# The FliS site and an antibody Fv: a stepwise account

## The target and its site

The target is the flagellar export chaperone FliS from Limnobacter, a small, largely helical protein whose family binds flagellin and keeps it from assembling before export. The binder is an antibody Fv, a paired heavy-chain and light-chain variable domain. Structures and outcomes alike are computed, not measured: a model generates each interface, and a predicted binding effect is scored from it. Whether any of these designs binds in reality is unknown.

FliS sequence: MNAFDVNVDIARMYGAKAYKSVDLNTAVISATPHGLITMLMDEAIKRMRLAVIHMEERRYAEKGTCIGKAIQIIQDGLMAALNMEEGGEIALRLKGLYEYTTQQLVLSSARNDPALLQVCIDIMGEIRAGWVEIAHVADSAAKSASAGV

Starting Fv, heavy chain then light chain: VH: DVQLQESGPSLVKPSQTLSLTCSVTGDSKSRVGWSWIRKFPGNRLEYMGYVNYIGNAYYNPSLKSRISITRDTSKNQYYLDLNSVTTEDTATYYCANQEGQYWGQGTLVTVSA VL: DIVLTQSPATLSVTPGNSVSLSCRASQSVDELLHWYQQKSHESPRLLIKAARLLNSGIPSRFSGSGSGTDFTLSINSVETEDFGMYFCQQLFFQVFTFGGGTKLEIK

Here is the predicted structure of the unmutated complex.
Amino acid sequence: MNAFDVNVDIARMYGAKAYKSVDLNTAVISATPHGLITMLMDEAIKRMRLAVIHMEERRYAEKGTCIGKAIQIIQDGLMAALNMEEGGEIALRLKGLYEYTTQQLVLSSARNDPALLQVCIDIMGEIRAGWVEIAHVADSAAKSASAGV
Amino acid sequence: DVQLQESGPSLVKPSQTLSLTCSVTGDSKSRVGWSWIRKFPGNRLEYMGYVNYIGNAYYNPSLKSRISITRDTSKNQYYLDLNSVTTEDTATYYCANQEGQYWGQGTLVTVSA
Amino acid sequence: DIVLTQSPATLSVTPGNSVSLSCRASQSVDELLHWYQQKSHESPRLLIKAARLLNSGIPSRFSGSGSGTDFTLSINSVETEDFGMYFCQQLFFQVFTFGGGTKLEIK
């Protein structure tokens, strides 16, 4: 896979609709597709970590709101934006992780089980770490491809 | 209630591995995760890492090549290994739950020849 | 990584007066910030959860405020038992960094 193909593959993993899930009073359209996906991951993680705190404080309404928003970001932003046709095995694995995470979030909320919620947070953190690592490769490939045109 | 106690050597030589144990009592089930934190002589706190409910560990990048955090759920014990120590690793080491509510008393570890 | 900058580094106060301690994050952590007190020879003590939630057993003279990048710990009518170190900690990213601390001392 050459540098140009890597950059195109990353752009195809997520569509333009992903940025709509980040609109929490800040619609940042100027971000790269990679940056927009990172912002969605960060927002989901923040909501889940707040939910842990609210759950431990027995603030169940606030917990429910946080978990509901996290599920919305994962389902309607991250998972819905996956390019299953062009993303191949990586997109399929991410879809599976997003589906598992969403199911565990529902279960954690129903049981008020912060350990399940923490596992969801850690899974999303690992996905984010891998996603950020890909950006360094993609940025280098994009610059090389542009220079060669 | 949850109670934590650190144990291990108080003196370690440079280049050796620092190994500490956190014993947890009163926790009938793992909730979130368990952390290691250290306090340097200048009153600075450094978060070293944690191990979560299912046994996956996450580390401060500054320590990633030298640190290992593990657990034995049957003993309700959590372990810190810090490899290749130098005098700059001299600190008071704490274990705590990840939420920060419960802390051990801390154990001072001095690294010197 | 997220850097937390606490100010001032040292704060001298006469008991009975009120003080505010600042913590600034290098990027938004929403409300994911804890405040701790650490007295000499003691373990850190959790004061405030999630920027503003008073921890069980903490006197009501302690309060927290802020969201995003700017956070404040307030102590109304400081008592002699309040002197010591105060730390903020962000809980957003998996490396939960601490601020450099503020030493509260008697004037």

Residues are numbered sequentially along each chain, so antibody positions do not follow a standard antibody scheme.

The site on FliS is mostly helical. One stretch runs from D42 to E57, with R59 in the loop beyond it, and a second runs from P114 to R128. Charge is dense and mixed: D42, E43, E56, E57, D122 and E126 are acidic, while K46, R47, R49, R59 and R128 are basic. Between them lie smaller hydrophobic patches, including I45, L50, I53, A115 and V119. In the starting model the heavy chain mainly covers the second stretch and the light chain the first. This starting Fv is the current lead as step 1 begins.

## CDR-H3 at E56 and CDR-H1 at A115

Step 1 makes the heavy-chain substitution E99->S in CDR-H3. The glutamate sits close to E56 of FliS, placing two negative charges near one another. The predicted change in binding is an increase, so this design becomes the current lead. The new heavy-chain S99 makes only slight contact with E56. The likely benefit is therefore the removal of a repulsion rather than the creation of a new bond.

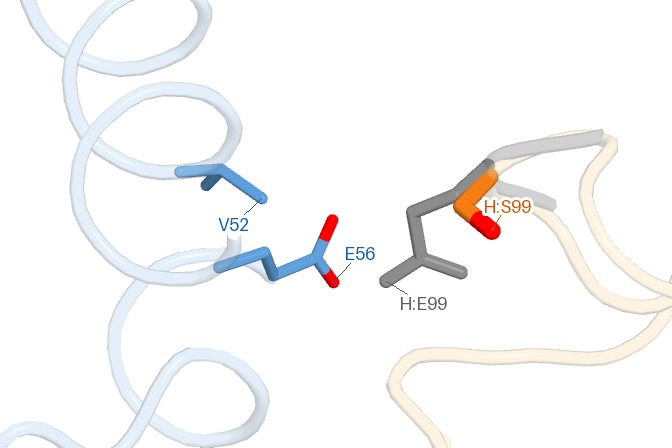
Close-up of heavy-chain E99->S, with the old side chain in gray, the new one in orange and the FliS residues V52 and E56 in blue. Dashes in these pictures mark polar contacts in a single prediction; the text counts only contacts that most of the models share.

Step 2 makes the heavy-chain substitution R31->I in CDR-H1. The arginine lies at the margin of the interface, only grazing A115 of FliS. The binder with R31->I should, by prediction, bind FliS far less avidly than the current lead, which stays in place. Heavy-chain I31 touches A115 just as lightly. Nearby, heavy-chain V32 gains packing on A115, while light-chain F92 loses its packing on I45. These small shifts do not explain so large a predicted loss.

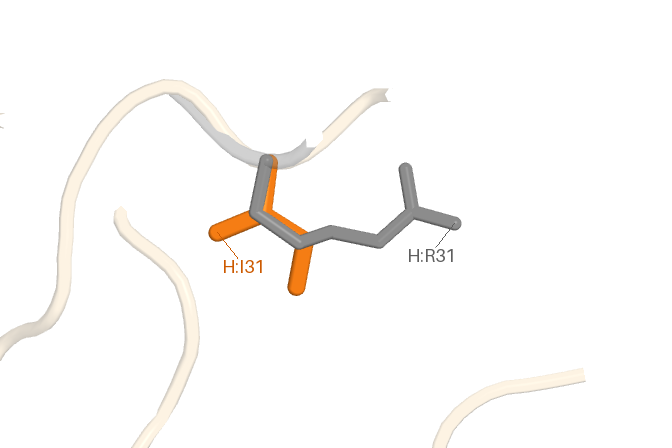
Close-up of heavy-chain R31->I, with no FliS residue close enough to be drawn.

## The hydrophobic patches and R59

Step 3 combines heavy-chain I54->F in CDR-H2 with light-chain L32->F in CDR-L1. The isoleucine packs against V119 of FliS, and the leucine lies against K46, R49 and L50. Per the model, binding moves sharply downward relative to the current lead, which is kept. Neither phenylalanine is placed with confidence in the predicted complex. The larger aromatic rings may fit poorly where the aliphatic side chains were, but the pair does not show which substitution does the harm.

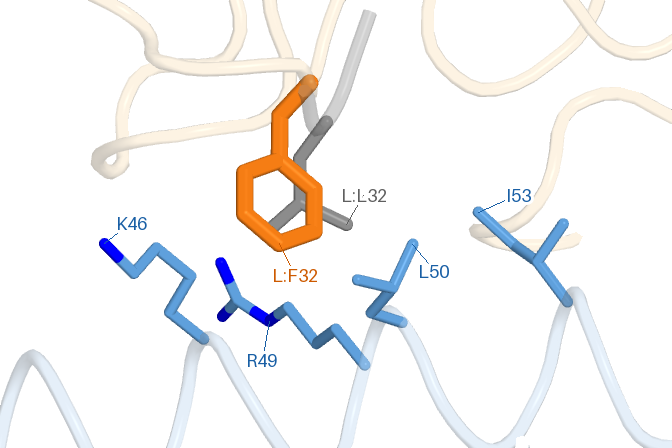
Close-up of light-chain L32->F, with K46, R49, L50 and I53 of FliS.

Step 4 makes the light-chain substitution L53->I in CDR-L2, where the leucine packs on R59 of FliS. L53->I is predicted to be binding-neutral, and the current lead is unchanged. Light-chain I53 still packs on R59 and also reaches E57. Leucine and isoleucine are alike in size and hydrophobicity, which probably accounts for the even result.

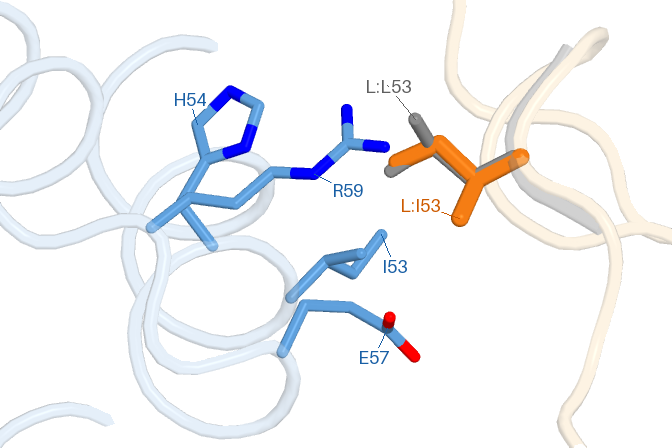
Close-up of light-chain L53->I, with I53, H54, E57 and R59 of FliS.

Step 5 combines two heavy-chain substitutions, Y53->S in CDR-H2 and Q98->L in CDR-H3. In the current lead the tyrosine packs on A115, L116 and V119 of FliS, while the glutamine makes only slight contact with R49 and Q118. The model predicts an increase in binding, and the double substitution becomes the current lead. Heavy-chain S53 now has only light contact with A115 and V119, whereas L98 packs on Q118 and the neighboring V32 gains packing on A115. The added packing may outweigh what the tyrosine gave up, but the gain belongs to the pair and cannot be divided between them.

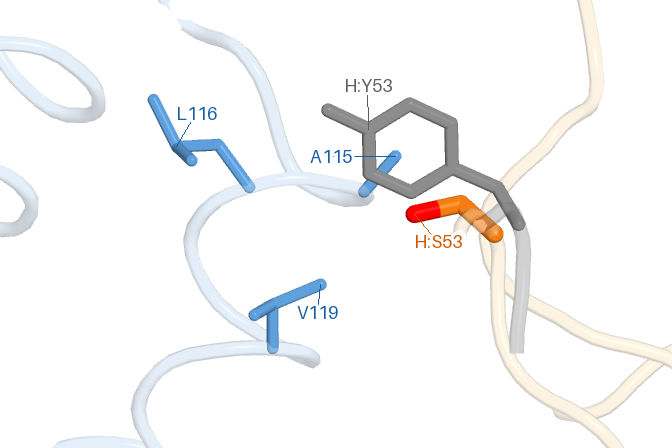
Close-up of heavy-chain Y53->S, with A115, L116 and V119 of FliS.

## Around R49 and D122

Step 6 combines heavy-chain S99->L in CDR-H3 with light-chain F96->Y in CDR-L3. The serine lies lightly beside E56 of FliS, and the phenylalanine packs on R49. The resulting binder should, according to the model, bind far less avidly than the current lead, which remains. Heavy-chain L99 packs on V52 and E56, light-chain Y96 forms a hydrogen bond to R49, and light-chain Q94 forms one to D122. In exchange, heavy-chain V32 loses its packing on A115, and light-chain D30 loses both its salt bridge with R47 and its like-charged proximity to E43. The new contacts evidently do not compensate in the prediction, though the contacts alone do not show why, or which substitution is responsible.

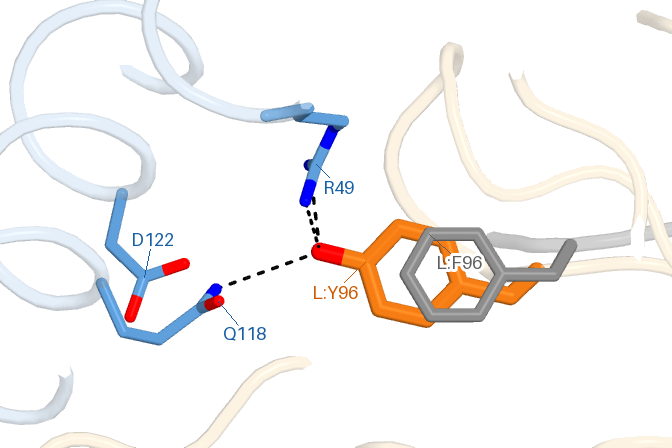
Close-up of light-chain F96->Y, with R49, Q118 and D122 of FliS.

Step 7 makes the heavy-chain substitution N52->R in CDR-H2. The asparagine forms a hydrogen bond to D122 of FliS. Per the model, binding moves strongly downward, and the current lead stands. Heavy-chain R52 has no confidently modelled position. An arginine could in principle attract the acidic D122, but here the likelier story is the loss of the asparagine's hydrogen bond.

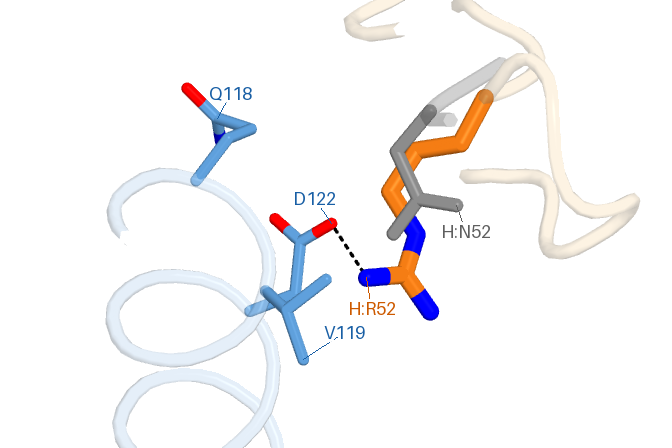
Close-up of heavy-chain N52->R, with Q118, V119 and D122 of FliS.

Step 8 combines heavy-chain Y58->F in CDR-H2 with light-chain L91->V in CDR-L3. The tyrosine packs on D122 and E126 of FliS and forms a hydrogen bond to E126, while the leucine's backbone forms a hydrogen bond to R49. Together the substitutions are predicted to be neutral for binding, so the current lead does not change. Heavy-chain F58 keeps the packing but not the hydrogen bond, and light-chain V91 keeps its backbone bond. Heavy-chain Y50 loses its hydrogen bond to Q118, and light-chain D30 its salt bridge with R47. At light-chain position 91 the bond comes from the backbone, which probably makes the side chain easier to exchange.

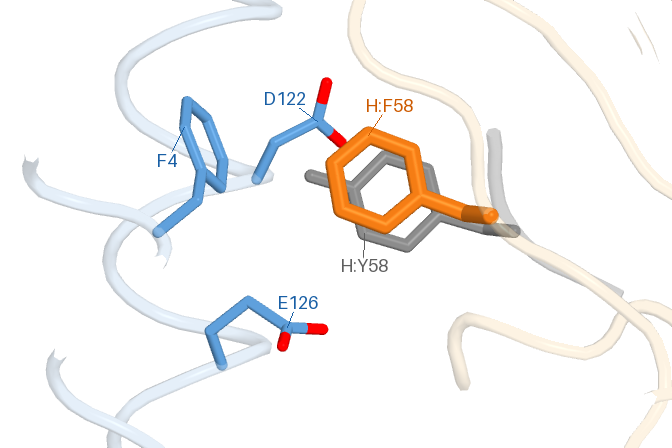
Close-up of heavy-chain Y58->F, with F4, D122 and E126 of FliS.

## CDR-H2 facing D122 and V119

Step 9 returns to heavy-chain position 52 with N52->S, replacing the same asparagine and its hydrogen bond to D122 of FliS. The predicted change in binding is a large decrease, and the current lead is retained. Heavy-chain S52 is not placed with confidence. Serine is polar too, but it is shorter than asparagine, and polarity alone does not seem to preserve the contact.

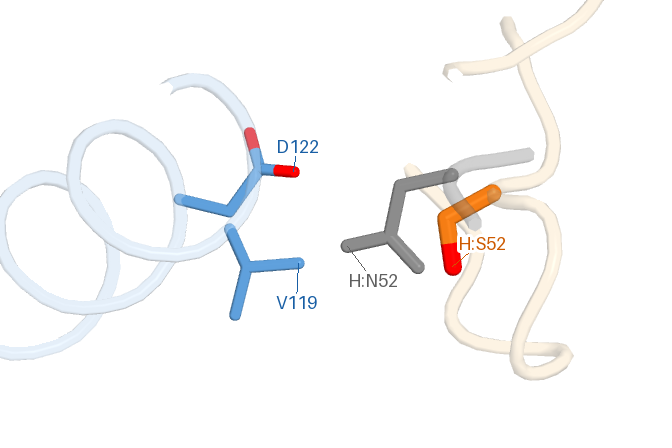
Close-up of heavy-chain N52->S, with the variant laid onto the earlier design's pose and V119 and D122 of FliS shown.

Step 10 combines heavy-chain I54->G in CDR-H2 with light-chain L32->I in CDR-L1. As before, the isoleucine packs on V119 of FliS and the leucine on K46, R49 and L50. This binder should, by prediction, bind far less avidly than the current lead, which is kept. Heavy-chain G54 scarcely reaches V119, and light-chain I32 retains R49 and L50 but not K46. Heavy-chain S53 gains a hydrogen bond to the backbone of A115, while heavy-chain Y50 loses its bond to Q118, light-chain D30 its salt bridge with R47, and light-chain A50 its packing on I53. Glycine has no side chain with which to cover V119, a plausible contributor, although the two substitutions remain unseparated.

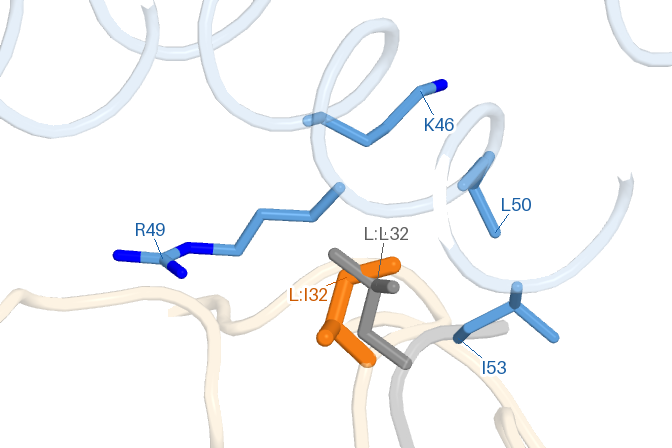
Close-up of light-chain L32->I, with K46, R49, L50 and I53 of FliS.

Step 11 makes the heavy-chain substitution N52->T, again at the residue that hydrogen-bonds to D122 of FliS. Per the model, binding moves far downward, leaving the current lead as it is. Heavy-chain T52 packs on D122 without the hydrogen bond, and the whole pose shifts. Heavy-chain Y50 loses its hydrogen bonds to Q118 and D122, and heavy-chain V32 its packing on A115. Contact with D122 appears to be no substitute for the asparagine's polar bond.

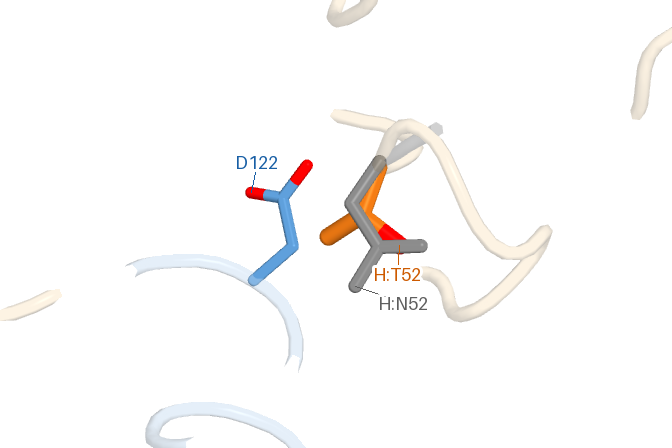
Close-up of heavy-chain N52->T, with the old binder laid onto the new pose and D122 of FliS shown.

## The E126 side, CDR-L3 and the heavy-chain center

Step 12 combines heavy-chain Y58->L in CDR-H2 with light-chain F92->T in CDR-L3. The tyrosine packs on D122 and E126 of FliS and hydrogen-bonds to E126. The phenylalanine packs on D42, I45 and K46, and its backbone hydrogen-bonds to R49. The pair is predicted to be binding-neutral, so the current lead is unchanged. Heavy-chain L58 only grazes R49, while light-chain T92 keeps K46 and the backbone bond. Light-chain F93 gives up R128 but gains packing on D42 and K46, which may offset part of the lost cover.

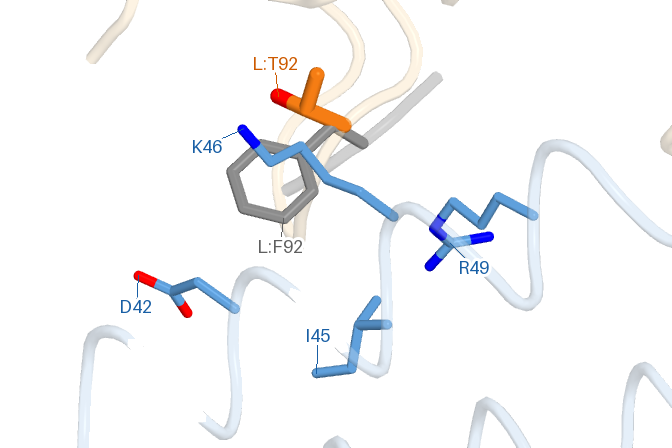
Close-up of light-chain F92->T, with D42, I45, K46 and R49 of FliS.

Step 13 makes the heavy-chain substitution Y58->H alone, at the same tyrosine facing D122 and E126 of FliS. The model predicts a decrease in binding, and the current lead stays. Heavy-chain H58 packs on D122 but loses both contacts with E126. Lost contacts cannot be the whole reason, since leucine keeps fewer in step 12; histidine's greater polarity may matter.

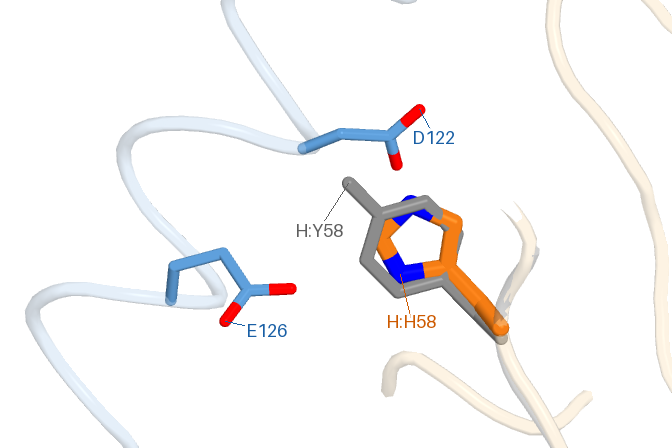
Close-up of heavy-chain Y58->H, with D122 and E126 of FliS.

Step 14 combines two heavy-chain substitutions, V32->L in CDR-H1 and Y50->L in CDR-H2. The valine packs on P114, A115 and Q118 of FliS. The tyrosine hydrogen-bonds to Q118 and D122 and packs on D122. The double variant should, by prediction, bind less avidly than the current lead, which is again retained. Heavy-chain L32 keeps A115 and Q118 but loses P114, and L50 has no steady contact with FliS. Heavy-chain S53 gains hydrogen bonds to D122 through both backbone and side chain, yet N52 exchanges its hydrogen bond there for packing, I54 loses V119, and Y58 loses D122. Leucine's side chain cannot hydrogen-bond as tyrosine's can, a likely part of the cost, though the pair leaves the shares unresolved.

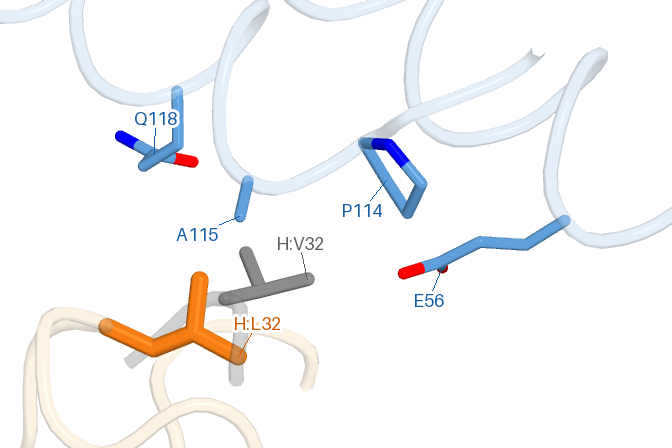
Close-up of heavy-chain V32->L, with E56, P114, A115 and Q118 of FliS.

## The resulting design

The overall best is the design reached at step 5. It carries three heavy-chain substitutions, E99->S, Y53->S and Q98->L, and is predicted to bind far better than the starting Fv. Its interface is modelled with confidence.

Final Fv, heavy chain then light chain: VH: DVQLQESGPSLVKPSQTLSLTCSVTGDSKSRVGWSWIRKFPGNRLEYMGYVNSIGNAYYNPSLKSRISITRDTSKNQYYLDLNSVTTEDTATYYCANLSGQYWGQGTLVTVSA VL: DIVLTQSPATLSVTPGNSVSLSCRASQSVDELLHWYQQKSHESPRLLIKAARLLNSGIPSRFSGSGSGTDFTLSINSVETEDFGMYFCQQLFFQVFTFGGGTKLEIK

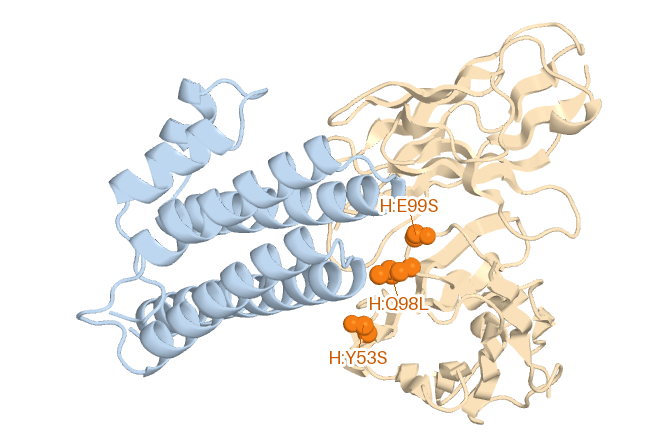
The whole final complex, with FliS in pale blue, the binder in pale orange and the side chains that differ from the start as orange spheres.

## What this target wants from a binder

The predictions favor, above all, asparagine at heavy-chain position 52, hydrogen-bonded to D122 of FliS. Arginine, serine and threonine each bring a large predicted loss there as single substitutions. Keeping arginine at heavy-chain position 31 is also favored, on one strong but unexplained result.

Near E56, a small neutral residue at heavy-chain position 99 is preferred to an acid; leucine there appears only in a poor pair. Serine at 53 with leucine at 98 is favored as a combination. Isoleucine at heavy-chain 54 and leucine at light-chain 32 are best kept together, since both paired replacements fare much worse in the predictions, without showing which position matters more. Valine at heavy-chain 32 and tyrosine at 50 likewise deserve caution as a pair.

Other positions look more forgiving. Heavy-chain 58 accepts phenylalanine or leucine within neutral pairs, but histidine is disfavored. Light-chain 53 accepts leucine or isoleucine, and light-chain 91 and 92 tolerate change in the pairs tried. What the predictions advise against is an acid facing E56, the loss of the asparagine at D122, and the assumption that an added contact must raise the predicted binding.